Interviewer: What is the target, and where does the binder sit?

Designer: It is a DUF1653 domain-containing protein from unclassified Ounavirinae. The binder, a nanobody, covers several strands and the neighbouring helix and loops. Nothing here is measured in a lab: structures and outcomes alike are computed predictions.

Interviewer: Here are the sequences, each numbered sequentially rather than by an antibody scheme.

Target: MVQFSSKLPKYLCYKPRQGLYEVLSWCNIKVESTDEWVRGLVYRSNETGEVYSRPLTAFTENFEVFYS

Starting nanobody: QVQLQESGGGLVQAGGSLRLSCAASGNILYIYLMGWYRQAPGKERELVASIIRDGSTAYADSVKGRFTISRDNAKNTVYLQMNSLKPEDTAVYYCAAFVFYYDLSSGYRIVIGVYWGQGTQVTVSS

A model of the two together, with the target as the first chain:
Amino acid sequence: MVQFSSKLPKYLCYKPRQGLYEVLSWCNIKVESTDEWVRGLVYRSNETGEVYSRPLTAFTENFEVFYS
Amino acid sequence: QVQLQESGGGLVQAGGSLRLSCAASGNILYIYLMGWYRQAPGKERELVASIIRDGSTAYADSVKGRFTISRDNAKNTVYLQMNSLKPEDTAVYYCAAFVFYYDLSSGYRIVIGVYWGQGTQVTVSS
């Protein structure tokens, strides 16, 4: 599990495909199965420009985290 | 600062080979990732191949088995050997470097920047 601080990350690298992603903001994501809100990140692919979101708890050790 | 100098593009017949080079200079001790992206007219840019500091590599599915990325640490240069070229490999190829440093006071990895070459045209004729 990747550890996150209170500081917003700037970039992520997904090591298996070596994808770079710029972090745009924090977000809150509702987990429909549990009706819980969890903290997440909104991030954009440097390759395609597509925007994604993901809960903090779903970032595996395959991600490398970089700050500003 | 990191400067990237690309070479090796050109026109080649289908089935042929080309070797792209990208030499890095400047503050190269903190390069995390170097690689090649390509963009054909009317298409999205895609990662072709990259290599990170630990030596591991990644490839687009469309080039696996045909392209090989390698690094010469003595020359601070990455190479893309492109074999069995197809017309669909036609694109502008860009070298990129992702650079960071360790901030001892915070313990964080701090992004310095993403640096790009000017691009080199690869054209594969049928």
């Amino acid at each position: 599990m990747v550890q996150f601080s209170s500081k917003l990350p700037k970039y992520l690298c997904y090591k298996p495909r070596q994808g770079l992603y710029e972090v745009l903001s924090w977000c809150n994501i509702k987990v429909e199965s549990t009706d819980e809100w969890v903290r997440g990140l909104v991030y954009r692919s440097n390759e395609t420009g597509e925007v994604y979101s993901r809960p903090l708890t779903a970032f595996t050790e395959n991600f490398e985290v970089f700050y500003s | 600062q990191v400067q990237l100098q690309e070479s090796g593009g050109g026109l080649v017949q289908a089935g042929g080979s080309l070797r792209l080079s990208c030499a890095a200079s400047g503050n190269i001790l903190y390069i995390y990732l170097m690689g090649w992206y390509r963009q054909a007219p009317g298409k999205e840019r895609e990662l072709v191949a990259s290599i990170i500091r630990d030596g591991s590599t990644a490839y687009a599915d469309s080039v696996k088995g045909r392209f090989t990325i390698s690094r010469d640490n003595a020359k601070n240069t990455v190479y893309l050997q492109m074999n069995s070229l197809k017309p669909e490999d036609t694109a502008v190829y860009y070298c990129a470097a992702f650079v960071f440093y360790y901030d001892l006071s915070s313990g964080y990895r701090i992004v310095i920047g993403v640096y790009w070459g000017q691009g080199t045209q690869v054209t594969v004729s049928s």

In the first round, would the nanobody with Leu33→Tyr, Ile110→Glu and Val111→Ile outcompete the starting design?

Designer: No, it is predicted to lose badly. Originally, Leu33 in CDR1 touches target Gln18 and Leu20. In CDR3, Ile110 lies against target Tyr67 and Ser68, while Val111 nestles among target Lys10, Tyr11 and Phe66. The variant has no reliable pose, so crowding or a misplaced charge is only a guess.

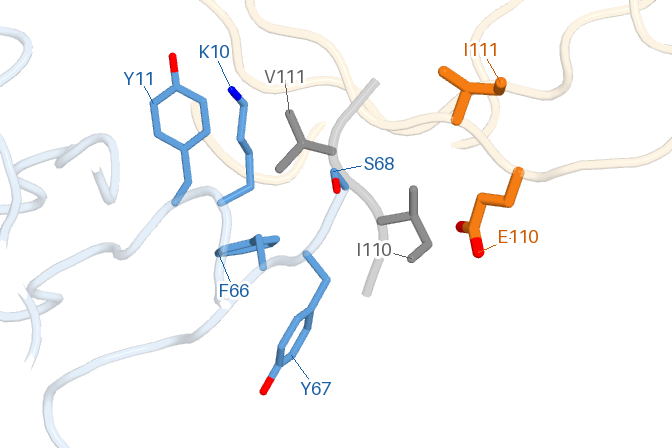
Val111→Ile and Ile110→Glu laid onto the earlier pose, with old side chains gray, new ones orange, and target Lys10, Tyr11, Phe66, Tyr67 and Ser68 blue. Only one of the repeated predictions is pictured each time, with dashes for its possible hydrogen bonds; the text goes by what most predictions agree on, which may be fewer bonds.

Interviewer: How should Ser56→Arg, Thr57→Lys and Arg109→Thr rank against the start?

Designer: Far below it in predicted binding. In CDR2, Ser56's backbone hydrogen-bonds to target Gln18, which Thr57 only grazes. Arg109 in CDR3 forms a salt bridge with target Glu64 and covers target Phe66. Short, branched threonine may cover that surface poorly, but the variant cannot be placed confidently.

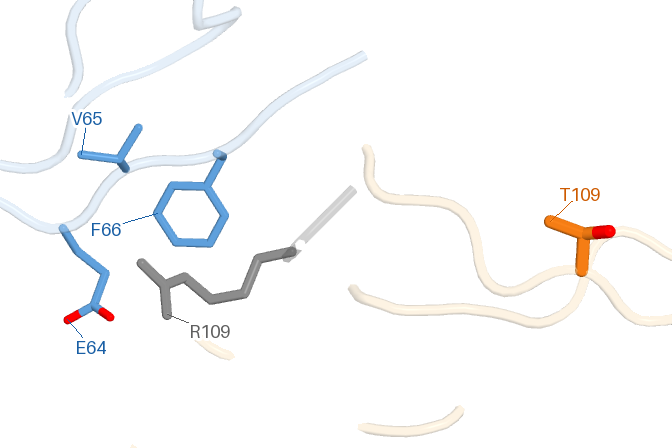
Arg109→Thr laid onto the earlier pose, beside target Glu64, Val65 and Phe66.

Interviewer: Do Ser50→Asn and Thr57→Glu strengthen the nanobody's hold?

Designer: No, modelled binding gets weaker. Asn50 still touches target Gln18 but loses serine's hydrogen bond to it, and binder Leu33 loses its contacts. Position 57 stays peripheral. Serine's small hydroxyl may suit this spot, though the added charge could also matter.

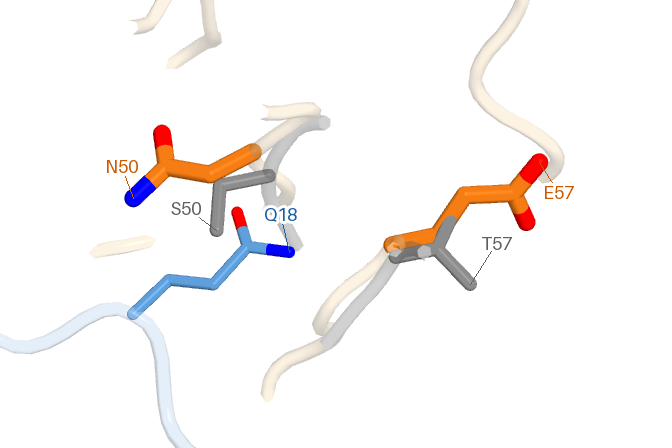
Ser50→Asn and Thr57→Glu beside target Gln18.

Interviewer: How do Tyr32→Arg, Phe98→Trp and Val111→Trp change affinity?

Designer: They are expected to lower it sharply. Tyr32 in CDR1 rests on target Cys13, Glu64 and Phe66, and Phe98 in CDR3 on target Tyr11, Leu20 and Phe66. With Val111 they cover a largely hydrophobic patch. Two tryptophans might overfill it, but no dependable pose emerges to show that.

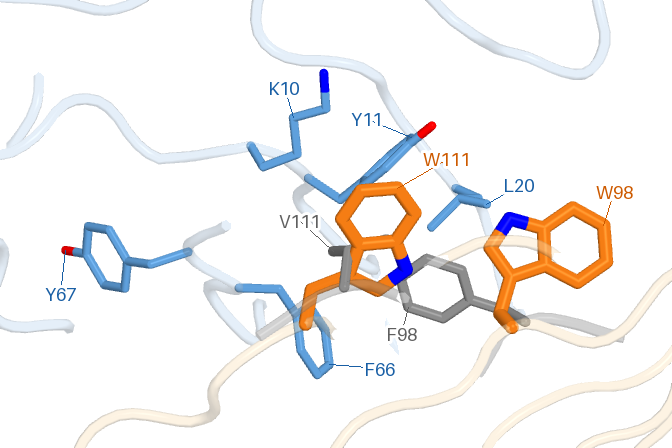
Val111→Trp and Phe98→Trp with target Lys10, Tyr11, Leu20, Phe66 and Tyr67.

Interviewer: Is binding gained or reduced with Ala58→Asn and Phe98→Leu?

Designer: Neither; it is predicted to stay about level, so the starting design stands. Asn58 keeps alanine's contacts with target Arg17 and Gln18 and adds a hydrogen bond to that arginine's backbone. Leu98 reaches the same residues as phenylalanine, suggesting a ring is dispensable here.

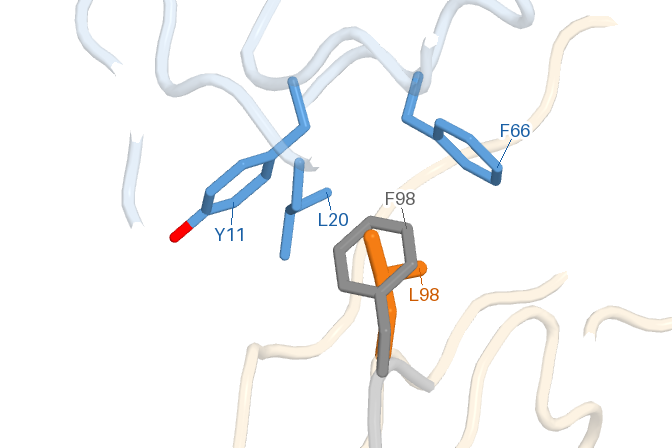
Phe98→Leu with target Tyr11, Leu20 and Phe66.

Interviewer: Would Tyr108→His with Arg109→Leu outcompete the start?

Designer: Yes, the prediction is that it would, making it the best design so far. His108 keeps tyrosine's contact with target Tyr67 but gives up target Ser5 and Lys7. Leu109 loses the salt bridge and a hydrogen bond to target Val65, yet still lies against target Glu64 and Phe66 and pairs backbones with target Tyr67. Nonpolar cover may matter more than charge pairing here, though either mutation could be responsible.

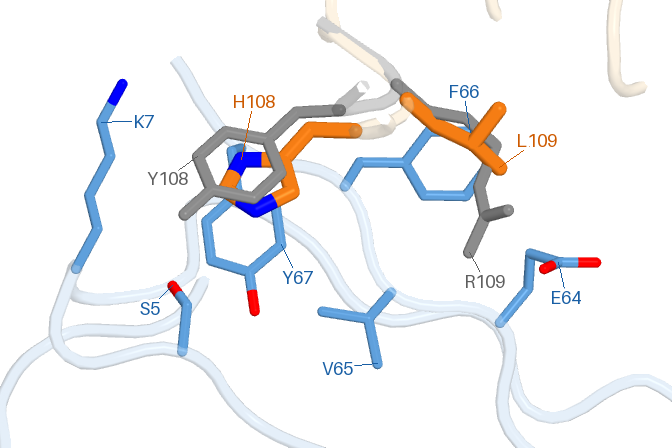
Arg109→Leu and Tyr108→His with target Ser5, Lys7, Glu64, Phe66 and Tyr67.

Interviewer: Building on that, where should Arg53→Ser, His108→Arg and Val111→Thr rank?

Designer: Far below it in computed binding, with no trustworthy pose. Arg53 has no steady contact to lose, and His108 touches target Tyr67. Threonine resembles Val111 in shape but would put a hydroxyl where a methyl sits, near target Lys10 and Tyr11. That is one possible cost.

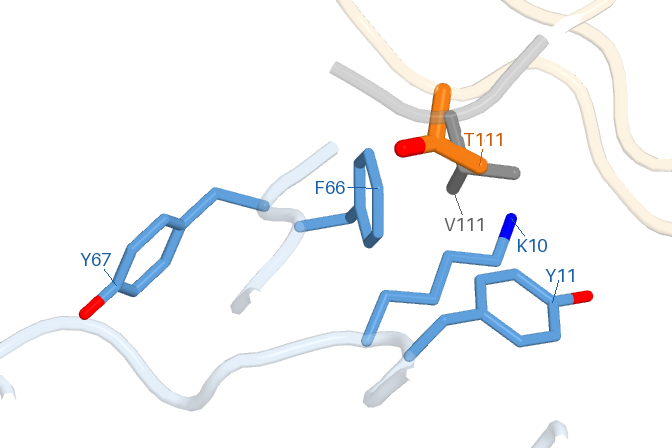
Val111→Thr with target Lys10, Tyr11, Phe66 and Tyr67.

Interviewer: Do Phe100→Asn, Leu109→Phe and Ile110→Val tighten the hold?

Designer: No, predicted binding gets much weaker. Asn100 still meets target Phe66, and Phe109 keeps leucine's partners, but the shorter Val110 hardly reaches target Tyr67 and Ser68. Thinner packing there, and a polar amide against an aromatic ring, could both contribute.

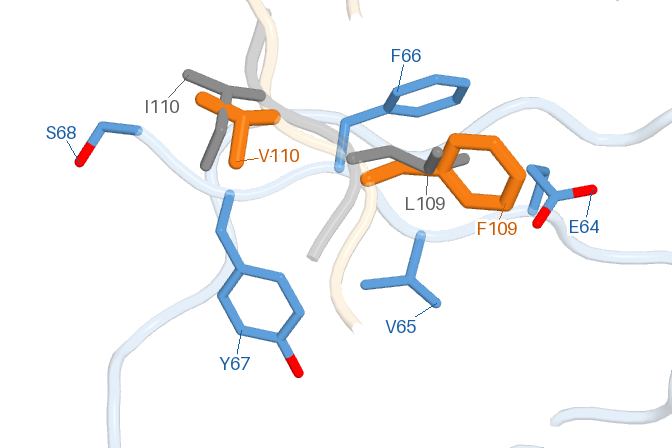
Leu109→Phe and Ile110→Val along target Glu64 through Ser68.

Interviewer: What do Ser50→Leu, Ile52→Gly and Leu109→Met do to affinity?

Designer: The prediction is a steep fall, and the pose is uncertain. Leucine cannot make Ser50's hydrogen bond to target Gln18, glycine removes Ile52's side chain from target Lys15 and Gln18, and methionine would be a more flexible cover for target Phe66. Their effects cannot be separated.

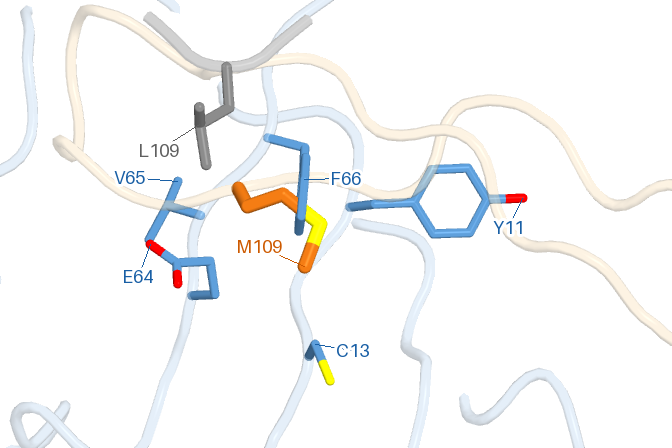
Leu109→Met laid onto the earlier pose, near target Tyr11, Cys13, Glu64 and Phe66.

Interviewer: Is binding gained or reduced with Phe100→Val, Ile110→Met and Val114→Leu?

Designer: Gained, as modelled, and all three CDR3 mutations carry forward. Val100 keeps the contact with target Phe66, and Met110 those with target Tyr67 and Ser68. Val114 rested on target Tyr11, whereas leucine only brushes that area. Binder Val111 regains a contact with target Phe66 that disappeared in round six. The loop may settle better, but the contacts single out no mutation.

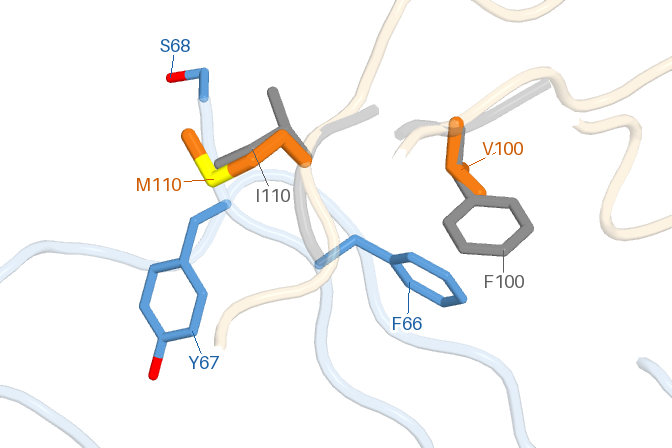
Ile110→Met and Phe100→Val with target Phe66, Tyr67 and Ser68.

Interviewer: Would Ile52→Ser, Arg53→Ser and Ile112→Asp outcompete that design?

Designer: Yes, this variant is expected to, and it becomes the best design so far. Ser52 gives up isoleucine's packing on target Lys15 and Gln18, while positions 53 and 112 have no steady contact before or after. Binder Leu114 now settles against target Leu20. The contacts don't really explain the gain.

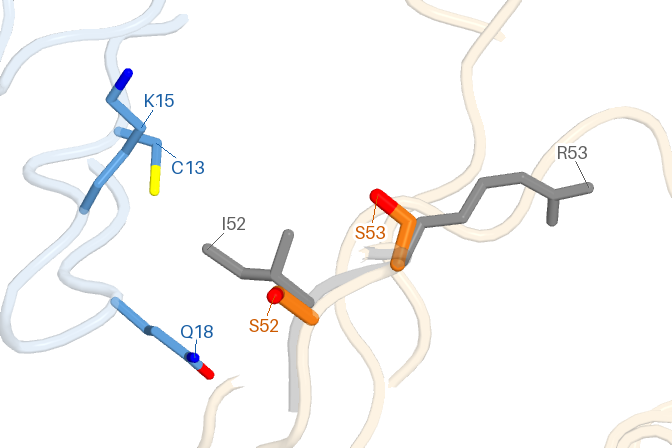
Ile52→Ser and Arg53→Ser near target Cys13, Lys15 and Gln18.

Interviewer: How should Tyr32→Ser with His108→Lys rank against it?

Designer: Far lower in predicted binding. Serine is probably too small to replace tyrosine's ring across target Cys13, Glu64 and Phe66, and lysine removes the ring beside target Tyr67. Without a credible pose, lost packing remains an inference.

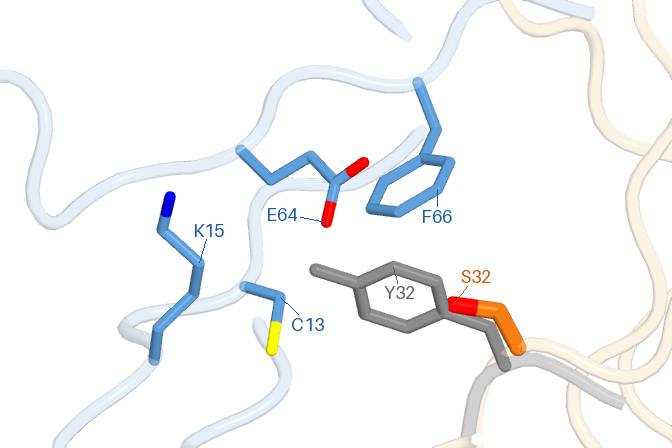
Tyr32→Ser with target Cys13, Lys15, Glu64 and Phe66.

Interviewer: Do Thr57→Gln and Val111→Asn strengthen binding?

Designer: No, computed binding weakens. Position 57 still only skims target Gln18. Asn111 keeps valine's backbone hydrogen bond to target Tyr67 and its contacts with target Lys10 and Tyr11, but loses target Phe66. This suggests the position needs nonpolar packing as well as backbone pairing.

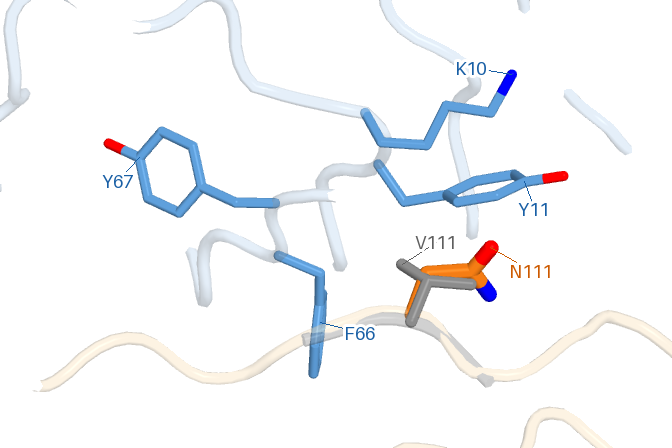
Val111→Asn with target Lys10, Tyr11, Phe66 and Tyr67.

Interviewer: How do Tyr32→Lys, Leu109→Ala and Leu114→Thr change affinity?

Designer: They are predicted to lower it greatly. Lys32 gains a salt bridge with target Glu64 but leaves target Cys13. Ala109 no longer reaches target Glu64, and Thr114 loosens from target Leu20. The new charge pair apparently cannot repay the lost packing.

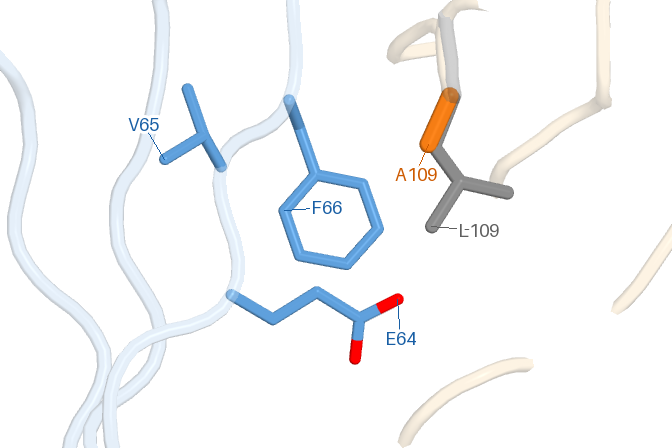
Leu109→Ala beside target Glu64, Val65 and Phe66.

Interviewer: Is binding gained or reduced with Phe98→Leu, Val100→Pro and Met110→Val?

Designer: Much reduced, by prediction. Leu98 loses target Leu20, Val110 loses target Tyr67, and the binder's framework Tyr37 loses target Asn46 and Glu47. Pro100 still touches target Phe66 but may constrain the loop. Leu98 was tolerated earlier, which casts more suspicion on the other two mutations.

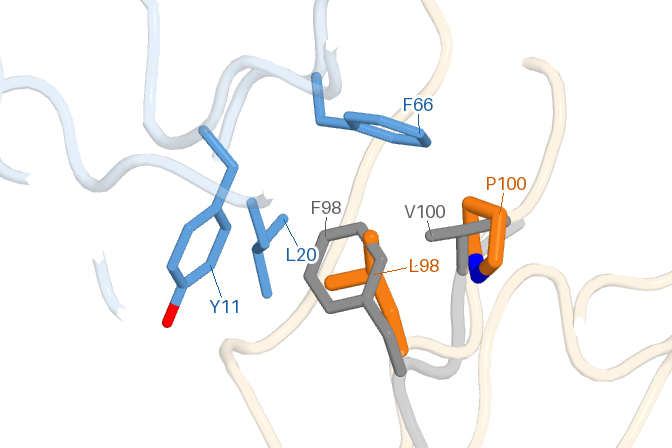
Phe98→Leu and Val100→Pro with target Tyr11, Leu20 and Phe66.

Interviewer: Would Ile51→Met with Ser56→Asn outcompete the best design so far?

Designer: Plausibly not; they are modelled as evenly matched, so neither mutation is kept. Both positions retain their backbone hydrogen bonds to target Gln18, although Ser56's side-chain bond goes. Working mainly through the backbone may explain this tolerance.

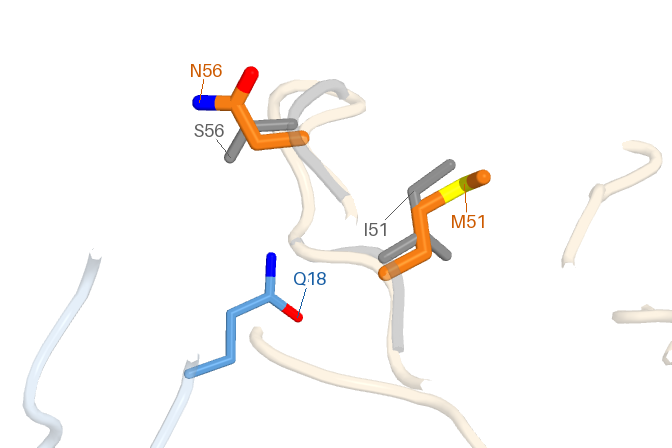
Ser56→Asn and Ile51→Met beside target Gln18.

Interviewer: Which design comes out best overall?

Designer: The one from round eleven, carrying Ile52→Ser, Arg53→Ser, Phe100→Val, Tyr108→His, Arg109→Leu, Ile110→Met, Ile112→Asp and Val114→Leu. It is predicted to bind far better than the start, with a confidently modelled interface.

Its sequence: QVQLQESGGGLVQAGGSLRLSCAASGNILYIYLMGWYRQAPGKERELVASISSDGSTAYADSVKGRFTISRDNAKNTVYLQMNSLKPEDTAVYYCAAFVVYYDLSSGHLMVDGLYWGQGTQVTVSS

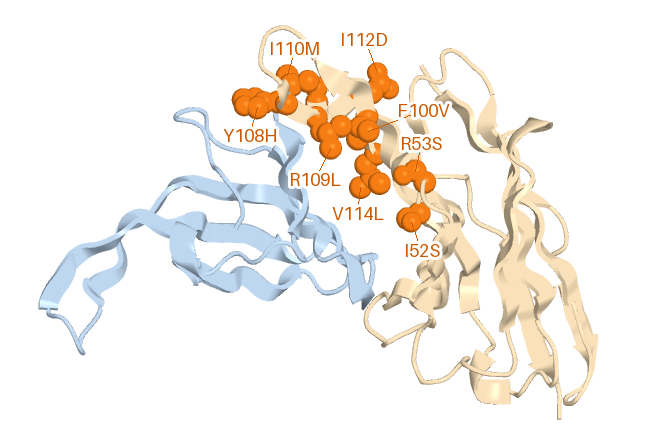
The whole final complex, with the target pale blue, the binder pale orange and side chains that differ from the start as orange spheres.

Interviewer: So what does this target want from a binder?

Designer: The predictions favor well-fitted, mostly nonpolar cover over target Tyr11, Leu20, Phe66 and Tyr67. On the binder, that means tyrosine at 32, hydrophobic residues at 98, 100 and 114, leucine at 109 alongside His108, methionine or isoleucine at 110, and valine at 111. The backbones of 109 and 111 pair with target Tyr67.

They also favor hydrogen bonds to target Gln18 from binder Ser50 and the backbones of 51 and 56, while the binder's framework Tyr37, Arg45 and Leu47 hold target Asn46 and Glu47.

They disfavor binder variants that replace Tyr32 or Ser50, put arginine or lysine at 108, shorten 109 to alanine or threonine, trim 110 to valine, or make 111 larger or polar. Every mutation came in a group, so each of these preferences is an inference.